Engineer: The target is an archaeal M67 family peptidase: MRVSGKLVKKMVEHAREKAEEEEVCGIILGKNNRALMVMRATNTSENPEYIYSMSARDIIRASDTAEELGYEVIGFYHSHPCGSPVPSGIDVARATWDGAYYIILNLKGNIKAWRWQENKKRFSEEKLIIE

The starting binder is a nanobody: QVQLVESGGGLVQAGGSLRLSCAASGALISGLLATWFRQAPGKEREFVAAVFGGTGGTTYLPSVKGRFTISRDNAKNTVYLQMSSLKPEDTAVYYCGGISQSRSGAFGLKRYWGQGTQVTVSS

Here is the predicted structure of the unmutated complex.
């Protein structure tokens, strides 16, 4: 996955605004394996310190924006404020979009990209190229 | 090719009920994020309701929550919007929509729209 340093900065800034209080989440727009834009989403989880949940309205808004710009929704991001940029058991249990990119980051700016493999029920690490 | 066709619109008096249907073809609704939108004359298209394919979770426009119910029947490949306690401000063209993932190599979400069905609520 290819992502600009500017977009990485936007995701890190989003995570730092909530600090250790909650996981943040958002939607990645782009073409193929290239991220071109990120959109913040609201974490609607009842336990946002440990879990994220993204609303259908945020996904709909991102899909409409992608259509307007000639992009696609290619993936999602979320933060582990007090953890590593590695999928949790909850991330595995909740993943639904086969082949989507997932970026996971922490407050230190550690960041990794993953792909969800529905047939294997696991995330595989993707090379993240920051450009 | 995914097609969405709405039906069930019409004229109803305030306080009445209608059920809208959205028949899908070319894709299974179980693989869609199914939605309803509406557009009143001179206004922008407004989100009404959504149901997730995988989780079954629902989301509603606050002004319709408790009055409208989105549901789906996977056997009929159909999404429904049950509308009750209808008000004149609910008058609009109602559009069925869908979001599904690409099945080809690169992941992506695709947006689909029906042609709409008119709902008119008289006082």
């Amino acid at each position: 996955m290819r992502v600009s340093g500017k977009l990485v900065k936007k995701m890190v800034e989003h995570a730092r605004e909530k600090a250790e209080e909650e996981e943040v989440c958002g939607i990645i727009l782009g073409k193929n394996n290239r991220a071109l834009m990120v959109m913040r989403a609201t974490n609607t989880s009842e336990n946002p310190e440990y879990i994220y949940s993204m609303s259908a309205r945020d996904i709909i808004r991102a899909s409409d924006t992608a259509e307007e710009l000639g992009y696609e929704v290619i993936g999602f991001y979320h933060s582990h404020p007090c953890g590593s940029p590695v999928p949790s058991g909850i991330d595995v249990a909740r993943a639904t979009w086969d082949g989507a990119y997932y970026i996971i980051l922490n407050l230190k700016g550690n960041i990794k990209a993953w792909r969800w493999q529905e047939n294997k029920k696991r995330f595989s690490e993707e090379k993240l190229i920051i450009e | 090719q995914v097609q969405l066709v709405e039906s069930g619109g019409g004229l109803v008096q305030a306080g009445g009920s209608l059920r809208l249907s959205c028949a899908a073809s070319g894709a299974l609704i179980s693989g869609l994020l199914a939605t309803w939108f509406r557009q009143a004359p001179g206004k922008e298209r407004e989100f009404v309701a959504a149901v997730f394919g995988g989780t079954g979770g629902t989301t509603y426009l606050p002004s319709v929550k408790g009055r409208f119910t989105i549901s789906r029947d996977n056997a009929k490949n159909t999404v429904y919007l049950q509308m009750s306690s209808l008000k004149p401000e609910d008058t609009a063209v109602y559009y069925c929509g869908g979001i599904s993932q690409s099945r080809s190599g690169a992941f992506g979400l695709k947006r689909y729209w029906g042609q709409g069905t008119q709902v008119t609520v008289s006082s």

Where do they meet, numbering each chain sequentially rather than by an antibody scheme?

Analyst: Binder Leu33, Phe47, Phe52 and Ile99 cover a target helix bearing Ala56, Ile59 and Ile60. In the binder's CDR3 loop, Phe107 and Leu109 lie around target Val73, Ile74 and Trp97, while Arg111 pairs with target Asp64. All structures and binding effects here come from prediction, not laboratory measurement.

Engineer: What comes of changing binder glycine 54 to isoleucine and glutamine 101 to serine?

Analyst: The variant scores above the start and becomes the reference, the design we build on. In CDR2, Ile54 reaches target Arg94 where glycine had no steady contact, while the shorter Ser101 gives up a hydrogen bond to target Asp98's backbone. The added packing may outweigh that loss.

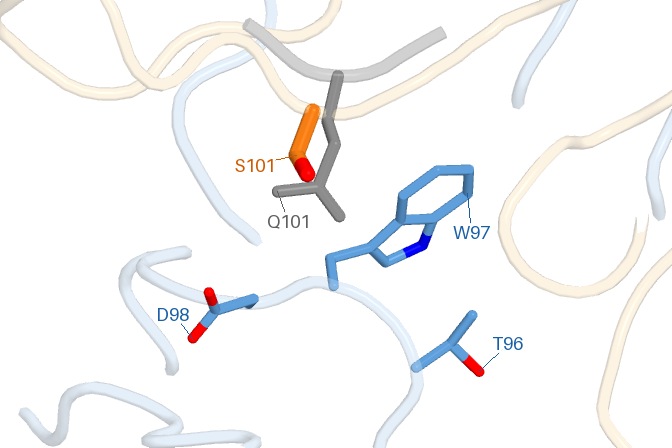
Glutamine 101 to serine near target Trp97 and Asp98, with the old side chain gray, the new orange and target residues blue. Only one of the repeated predictions is pictured each time, with dashes for its possible hydrogen bonds; a bond that most other predictions lack is treated as absent in the text.

Engineer: And serine 101 to glutamate with arginine 111 to lysine?

Analyst: Predicted binding is far worse. Lys111 keeps the salt bridge to target Asp64 and adds one to Glu67. Glu101 hydrogen-bonds to target Asp98's backbone but brings two negative charges together. Either that repulsion or losing arginine's geometry could be responsible.

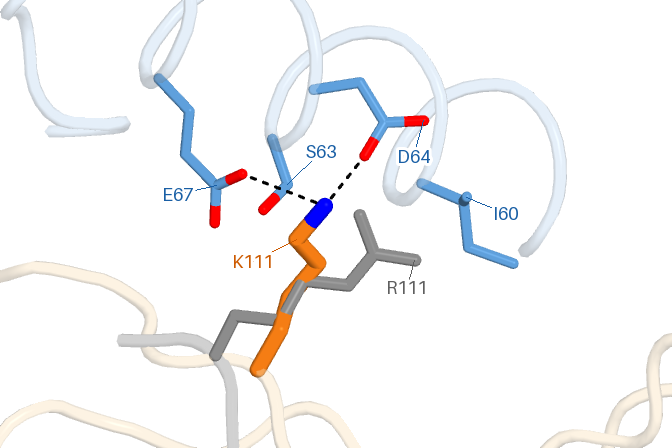
Arginine 111 to lysine near target Asp64 and Glu67.

Engineer: How about threonine 35 to aspartate, in CDR1, and phenylalanine 52 to histidine, in CDR2?

Analyst: They are expected to reduce affinity. Phe52 rested against target Ile59, Thr96 and Trp97, whereas histidine only grazes Ile59. Asp35 presses a charge against target Ile60. Both may be too polar for this patch.

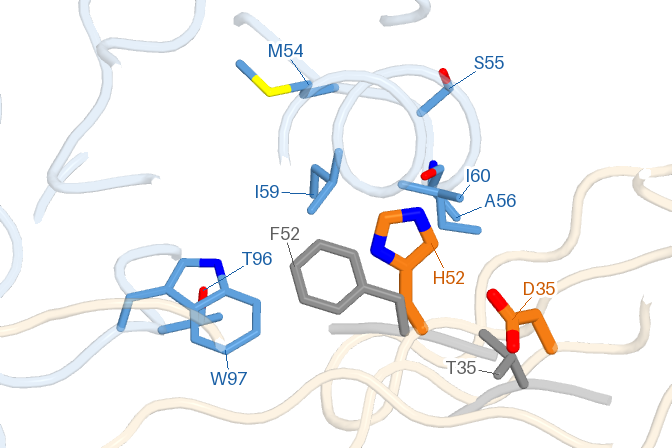
Phenylalanine 52 to histidine and threonine 35 to aspartate near target Ile59 and Ile60.

Engineer: What of phenylalanine 52 to tryptophan with isoleucine 54 to glycine?

Analyst: That scores below the reference. The larger ring trades target Thr96 for Ala56, and Gly54 lets go of target Arg94. Extra bulk at 52 apparently cannot replace the isoleucine.

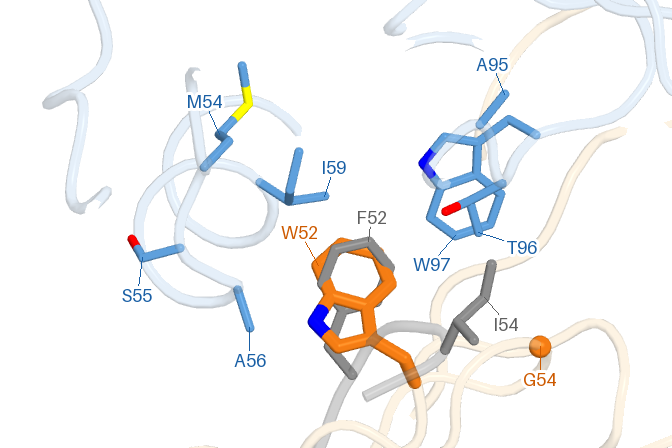
Phenylalanine 52 to tryptophan and isoleucine 54 to glycine near target Ala56, Ile59 and Trp97.

Engineer: Isoleucine 54 to aspartate and leucine 109 to phenylalanine?

Analyst: This variant is predicted to bind worse. Asp54 leaves target Arg94 to hydrogen-bond with Thr96. Phe109 reaches additional hydrophobic residues, target Ile59 and Phe76, but loses leucine's backbone hydrogen bond with target Val73, which may matter more.

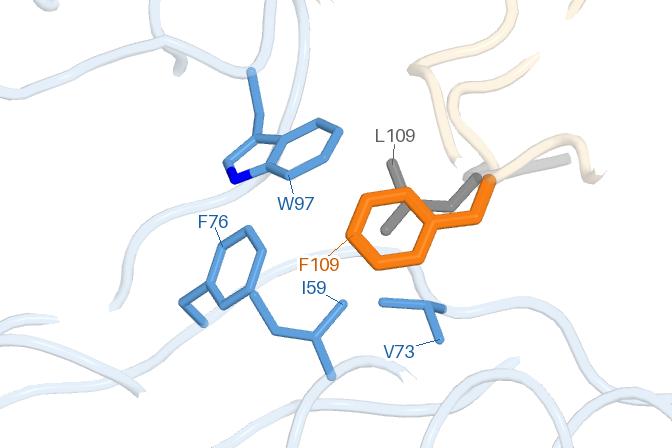
Leucine 109 to phenylalanine among target Ile59, Val73, Phe76 and Trp97.

Engineer: Suppose we combine phenylalanine 52 to glycine, phenylalanine 107 to serine and glycine 108 to arginine.

Analyst: Expected affinity falls sharply. Position 52 loses its contacts, and Ser107 meets target Glu72 instead of covering Ile74, Gly99 and Ala100. Arg108 reaches target Ile74 but sits near the like-charged target Arg115. Removing both rings probably sacrifices too much packing.

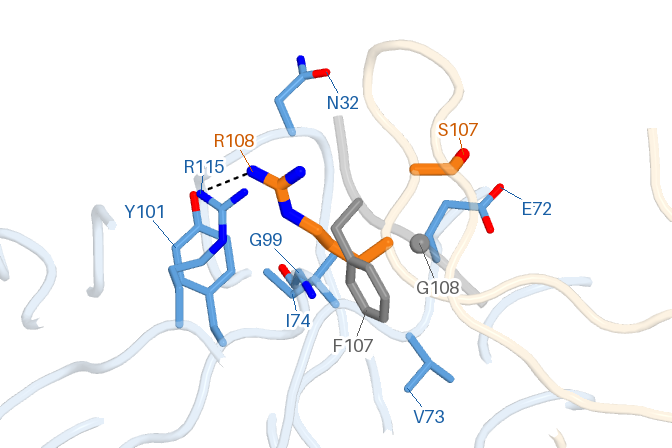
Phenylalanine 107 to serine and glycine 108 to arginine near target Glu72, Ile74 and Arg115.

Engineer: What about phenylalanine 52 to leucine with arginine 111 to leucine?

Analyst: It scores far below the reference. No reliable binding arrangement emerges, so new contacts cannot be read, but leucine cannot supply Arg111's salt bridge to target Asp64.

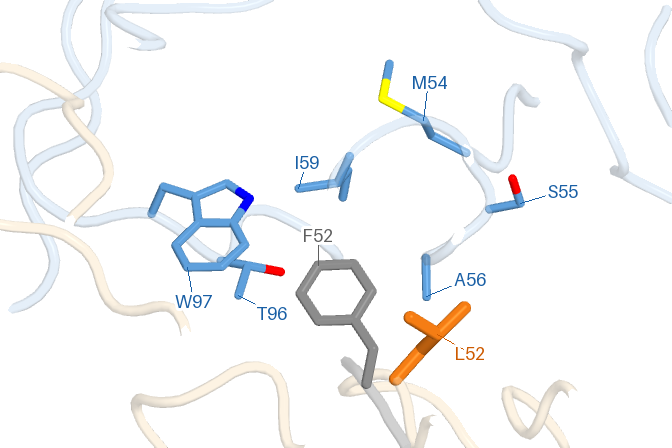
Phenylalanine 52 to leucine, overlaid on the earlier design's pose, near target Ile59 and Trp97.

Engineer: Isoleucine 54 to glycine with serine 101 to aspartate?

Analyst: Binding is predicted to be worse. The contact with target Arg94 disappears, and Asp101, like serine, only brushes target Trp97 and Asp98, apparently offering nothing in return.

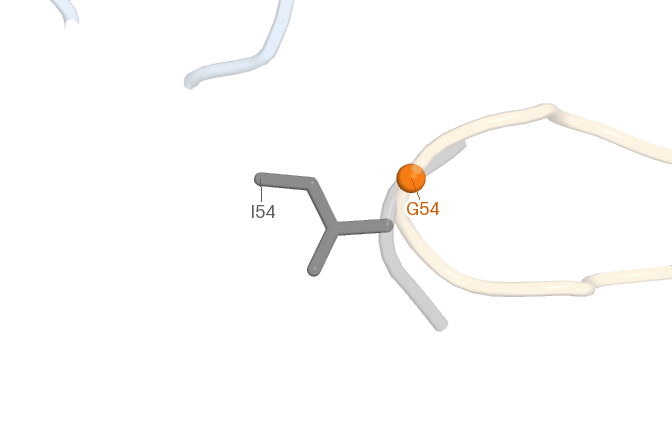
Isoleucine 54 to glycine, with the old binder overlaid on the new pose.

Engineer: How do serine 100 to asparagine and arginine 111 to histidine fare?

Analyst: Together they score below the reference. Position 100 still skims target Trp97. His111 holds target Asp64 through a hydrogen bond, plausibly a poor replacement for a salt bridge.

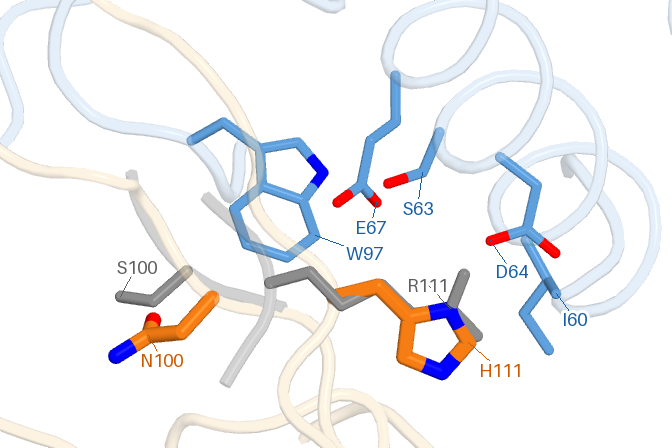
Arginine 111 to histidine and serine 100 to asparagine near target Asp64 and Trp97.

Engineer: And serine 101 to arginine with arginine 111 to valine?

Analyst: The pair is expected to reduce affinity greatly. Arg101 gains a salt bridge to target Asp98, but Val111 exchanges the one to target Asp64 for contact with Ile60. The binder shifts and its Leu33 leaves the helix, suggesting that Arg111 helps hold it in place.

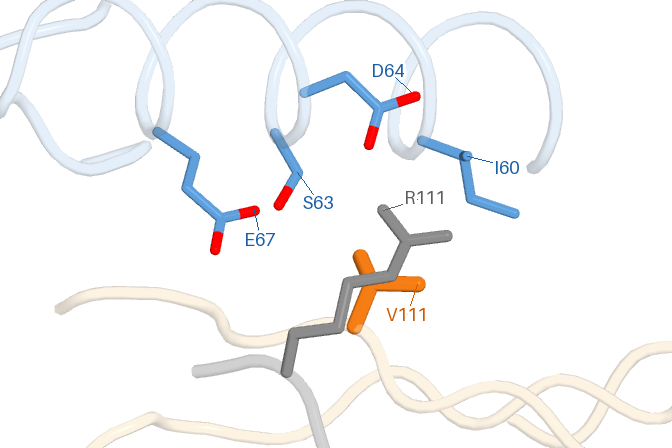
Arginine 111 to valine near target Ile60 and Asp64.

Engineer: What about phenylalanine 52 to leucine, arginine 103 to tryptophan and glycine 108 to alanine?

Analyst: The variant scores about level with the reference, which stays. Leu52 touches target Ala56 in place of the ring's broader contacts. Trp103 replaces a salt bridge to target Asp98 with packing against Asp98 and Gly99, and Ala108 meets target Glu72. Gains and losses may cancel.

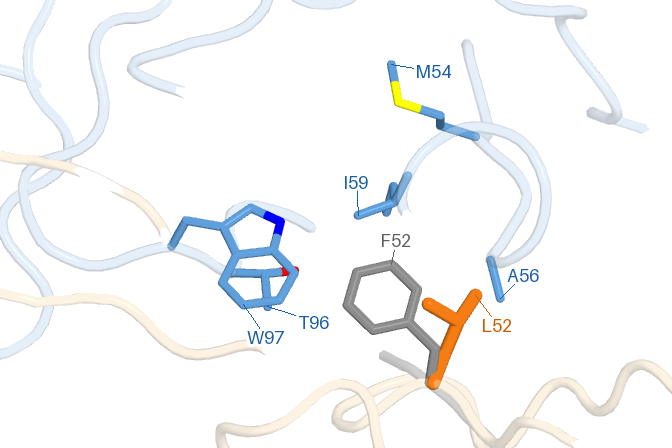
Phenylalanine 52 to leucine near target Ala56 and Ile59.

Engineer: Glycine 31 to lysine, phenylalanine 52 to methionine and serine 100 to alanine?

Analyst: These are expected to enhance affinity, and all enter the reference. In CDR1, glycine hardly reached the target, but Lys31 forms a salt bridge with target Glu118, despite nearby Lys121. Flexible Met52 fits against target Ala56 and Ile59, leaving Thr96 and Trp97, while Ala100 remains peripheral. The new charge pair may help, though no substitution is isolated.

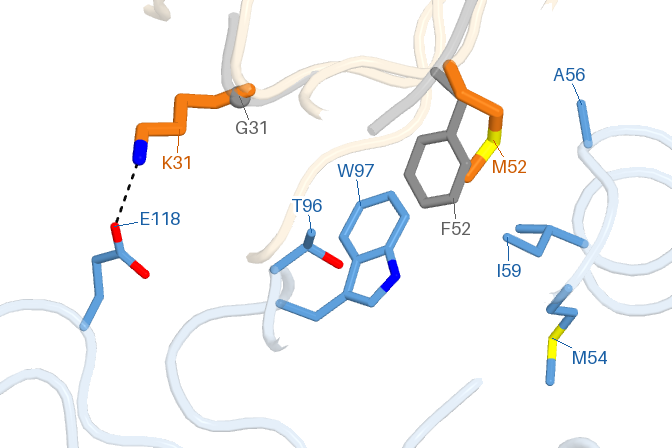
Phenylalanine 52 to methionine and glycine 31 to lysine near target Ala56, Ile59 and Glu118.

Engineer: What follows from isoleucine 29 to leucine and glycine 57 to valine?

Analyst: This variant is predicted to bind better and becomes the reference. Neither position, in CDR1 and CDR2 respectively, steadily touches the target before or after, so direct contacts don't explain it. The effect may be indirect, as binder Ile54 regains target Arg94 and binder Ile99 reaches target Ile59.

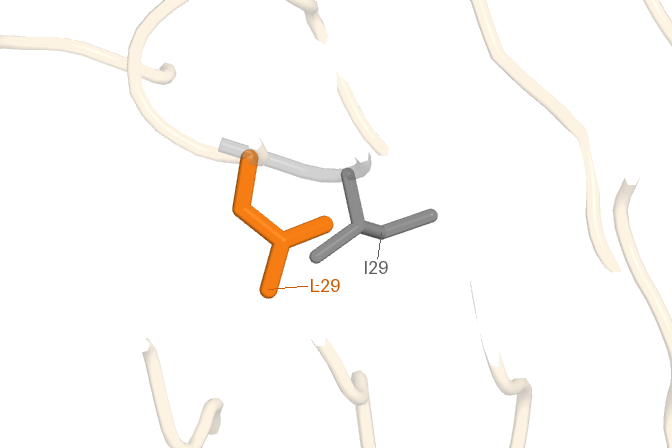
Isoleucine 29 to leucine, with no target residue close enough to draw.

Engineer: Leucine 32 to methionine, serine 101 to asparagine and phenylalanine 107 to isoleucine?

Analyst: That combination scores below the reference. Position 32 stays marginal. Ser101 by now touches target Trp97 and hydrogen-bonds to Asp98's backbone, and asparagine keeps only the bond. Ile107 moves from target Gly99 and Ala100 toward Asn32, Tyr101 and Arg115, and binder Arg103 loses its salt bridge. A flat ring may suit that surface better than a branched chain.

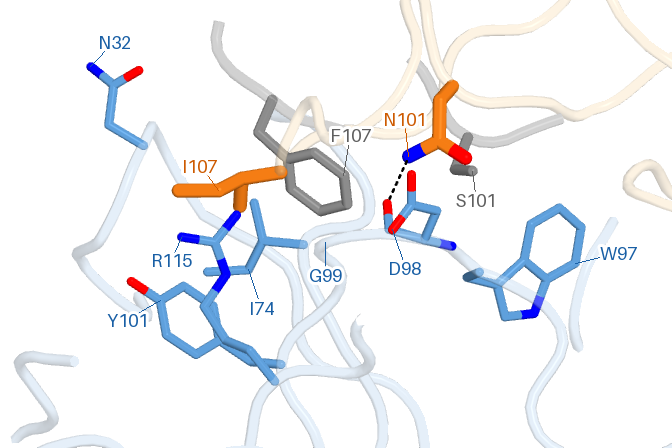
Phenylalanine 107 to isoleucine and serine 101 to asparagine near target Ile74, Asp98 and Tyr101.

Engineer: How about methionine 52 to leucine with arginine 111 to glutamate?

Analyst: It is predicted to bind far worse, with no dependable placement on the target. Glutamate would put a negative charge where arginine paired with target Asp64, so repulsion is a likely cause.

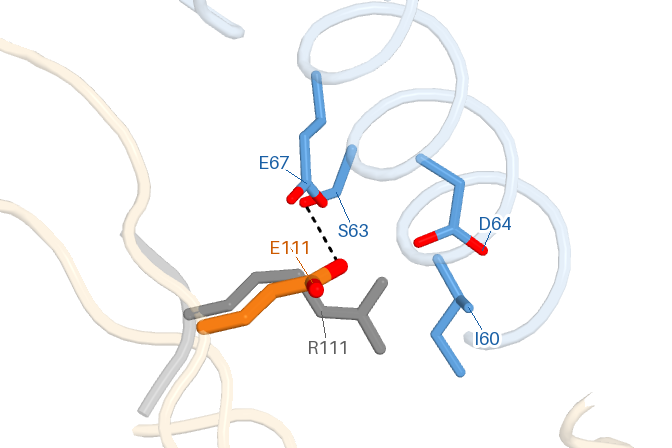
Arginine 111 to glutamate near target Asp64 and Glu67.

Engineer: And lysine 31 to glycine, isoleucine 54 to serine and glycine 108 to tryptophan?

Analyst: Reduced affinity is expected. Gly31 forfeits the salt bridge to target Glu118, and Ser54 hydrogen-bonds to target Thr96 but loses Arg94. Trp108 leans on target Glu72, which loses its salt bridge to binder Lys110. The missing charge pairs may explain the decline.

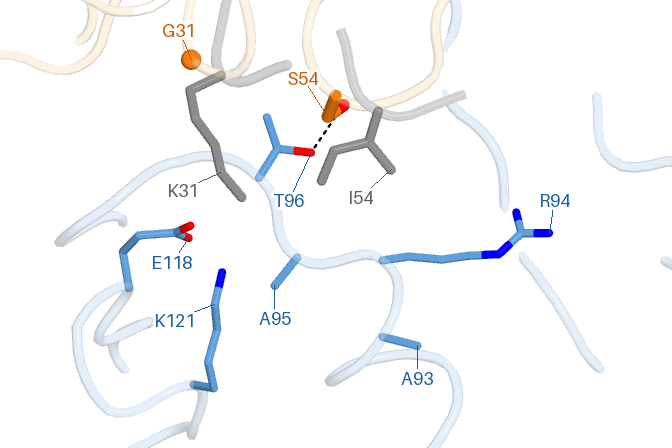
Lysine 31 to glycine and isoleucine 54 to serine near target Arg94, Thr96 and Glu118.

Engineer: Which design is best overall?

Analyst: The reference carrying Leu29, Lys31, Met52, Ile54, Val57, Ala100 and Ser101 scores far above the start, with a confidently predicted interface: QVQLVESGGGLVQAGGSLRLSCAASGALLSKLLATWFRQAPGKEREFVAAVMGITGVTTYLPSVKGRFTISRDNAKNTVYLQMSSLKPEDTAVYYCGGIASSRSGAFGLKRYWGQGTQVTVSS

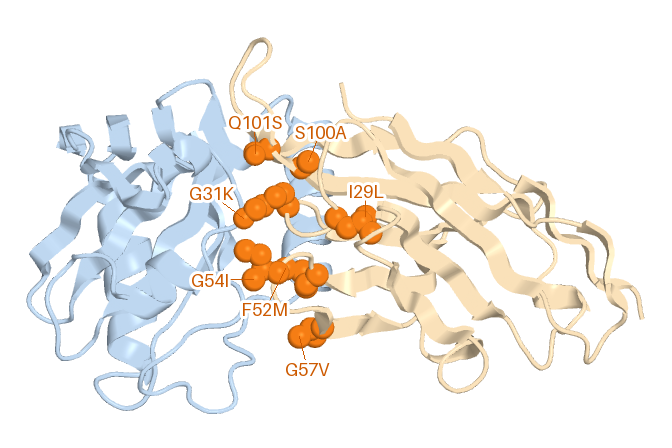
The final complex, with the target pale blue, the binder pale orange and side chains that differ from the start as orange spheres.

Engineer: So what does this target want from a binder?

Analyst: The predictions favor a hydrophobic center, with binder Leu33, Phe47, Met52 and Ile99 over the target helix and Ile54 against target Arg94 and Thr96. In CDR3 they favor an aromatic ring at 107, a small serine at 101, and Leu109 with its backbone bonded to target Val73. Around these, positive side chains meet the target's acids: binder Lys31 with Glu118, Arg103 with Asp98, Lys110 with Glu72 and Arg111 with Asp64.

Substitutions come in groups, so individual roles remain inferences. Still, every variant replacing Arg111 scores lower, even with lysine, as does every one replacing Ile54 with glycine or a small polar residue. The predictions also argue against acids at 101 and against trading hydrophobic side chains at 52 and 107 for tiny or polar ones.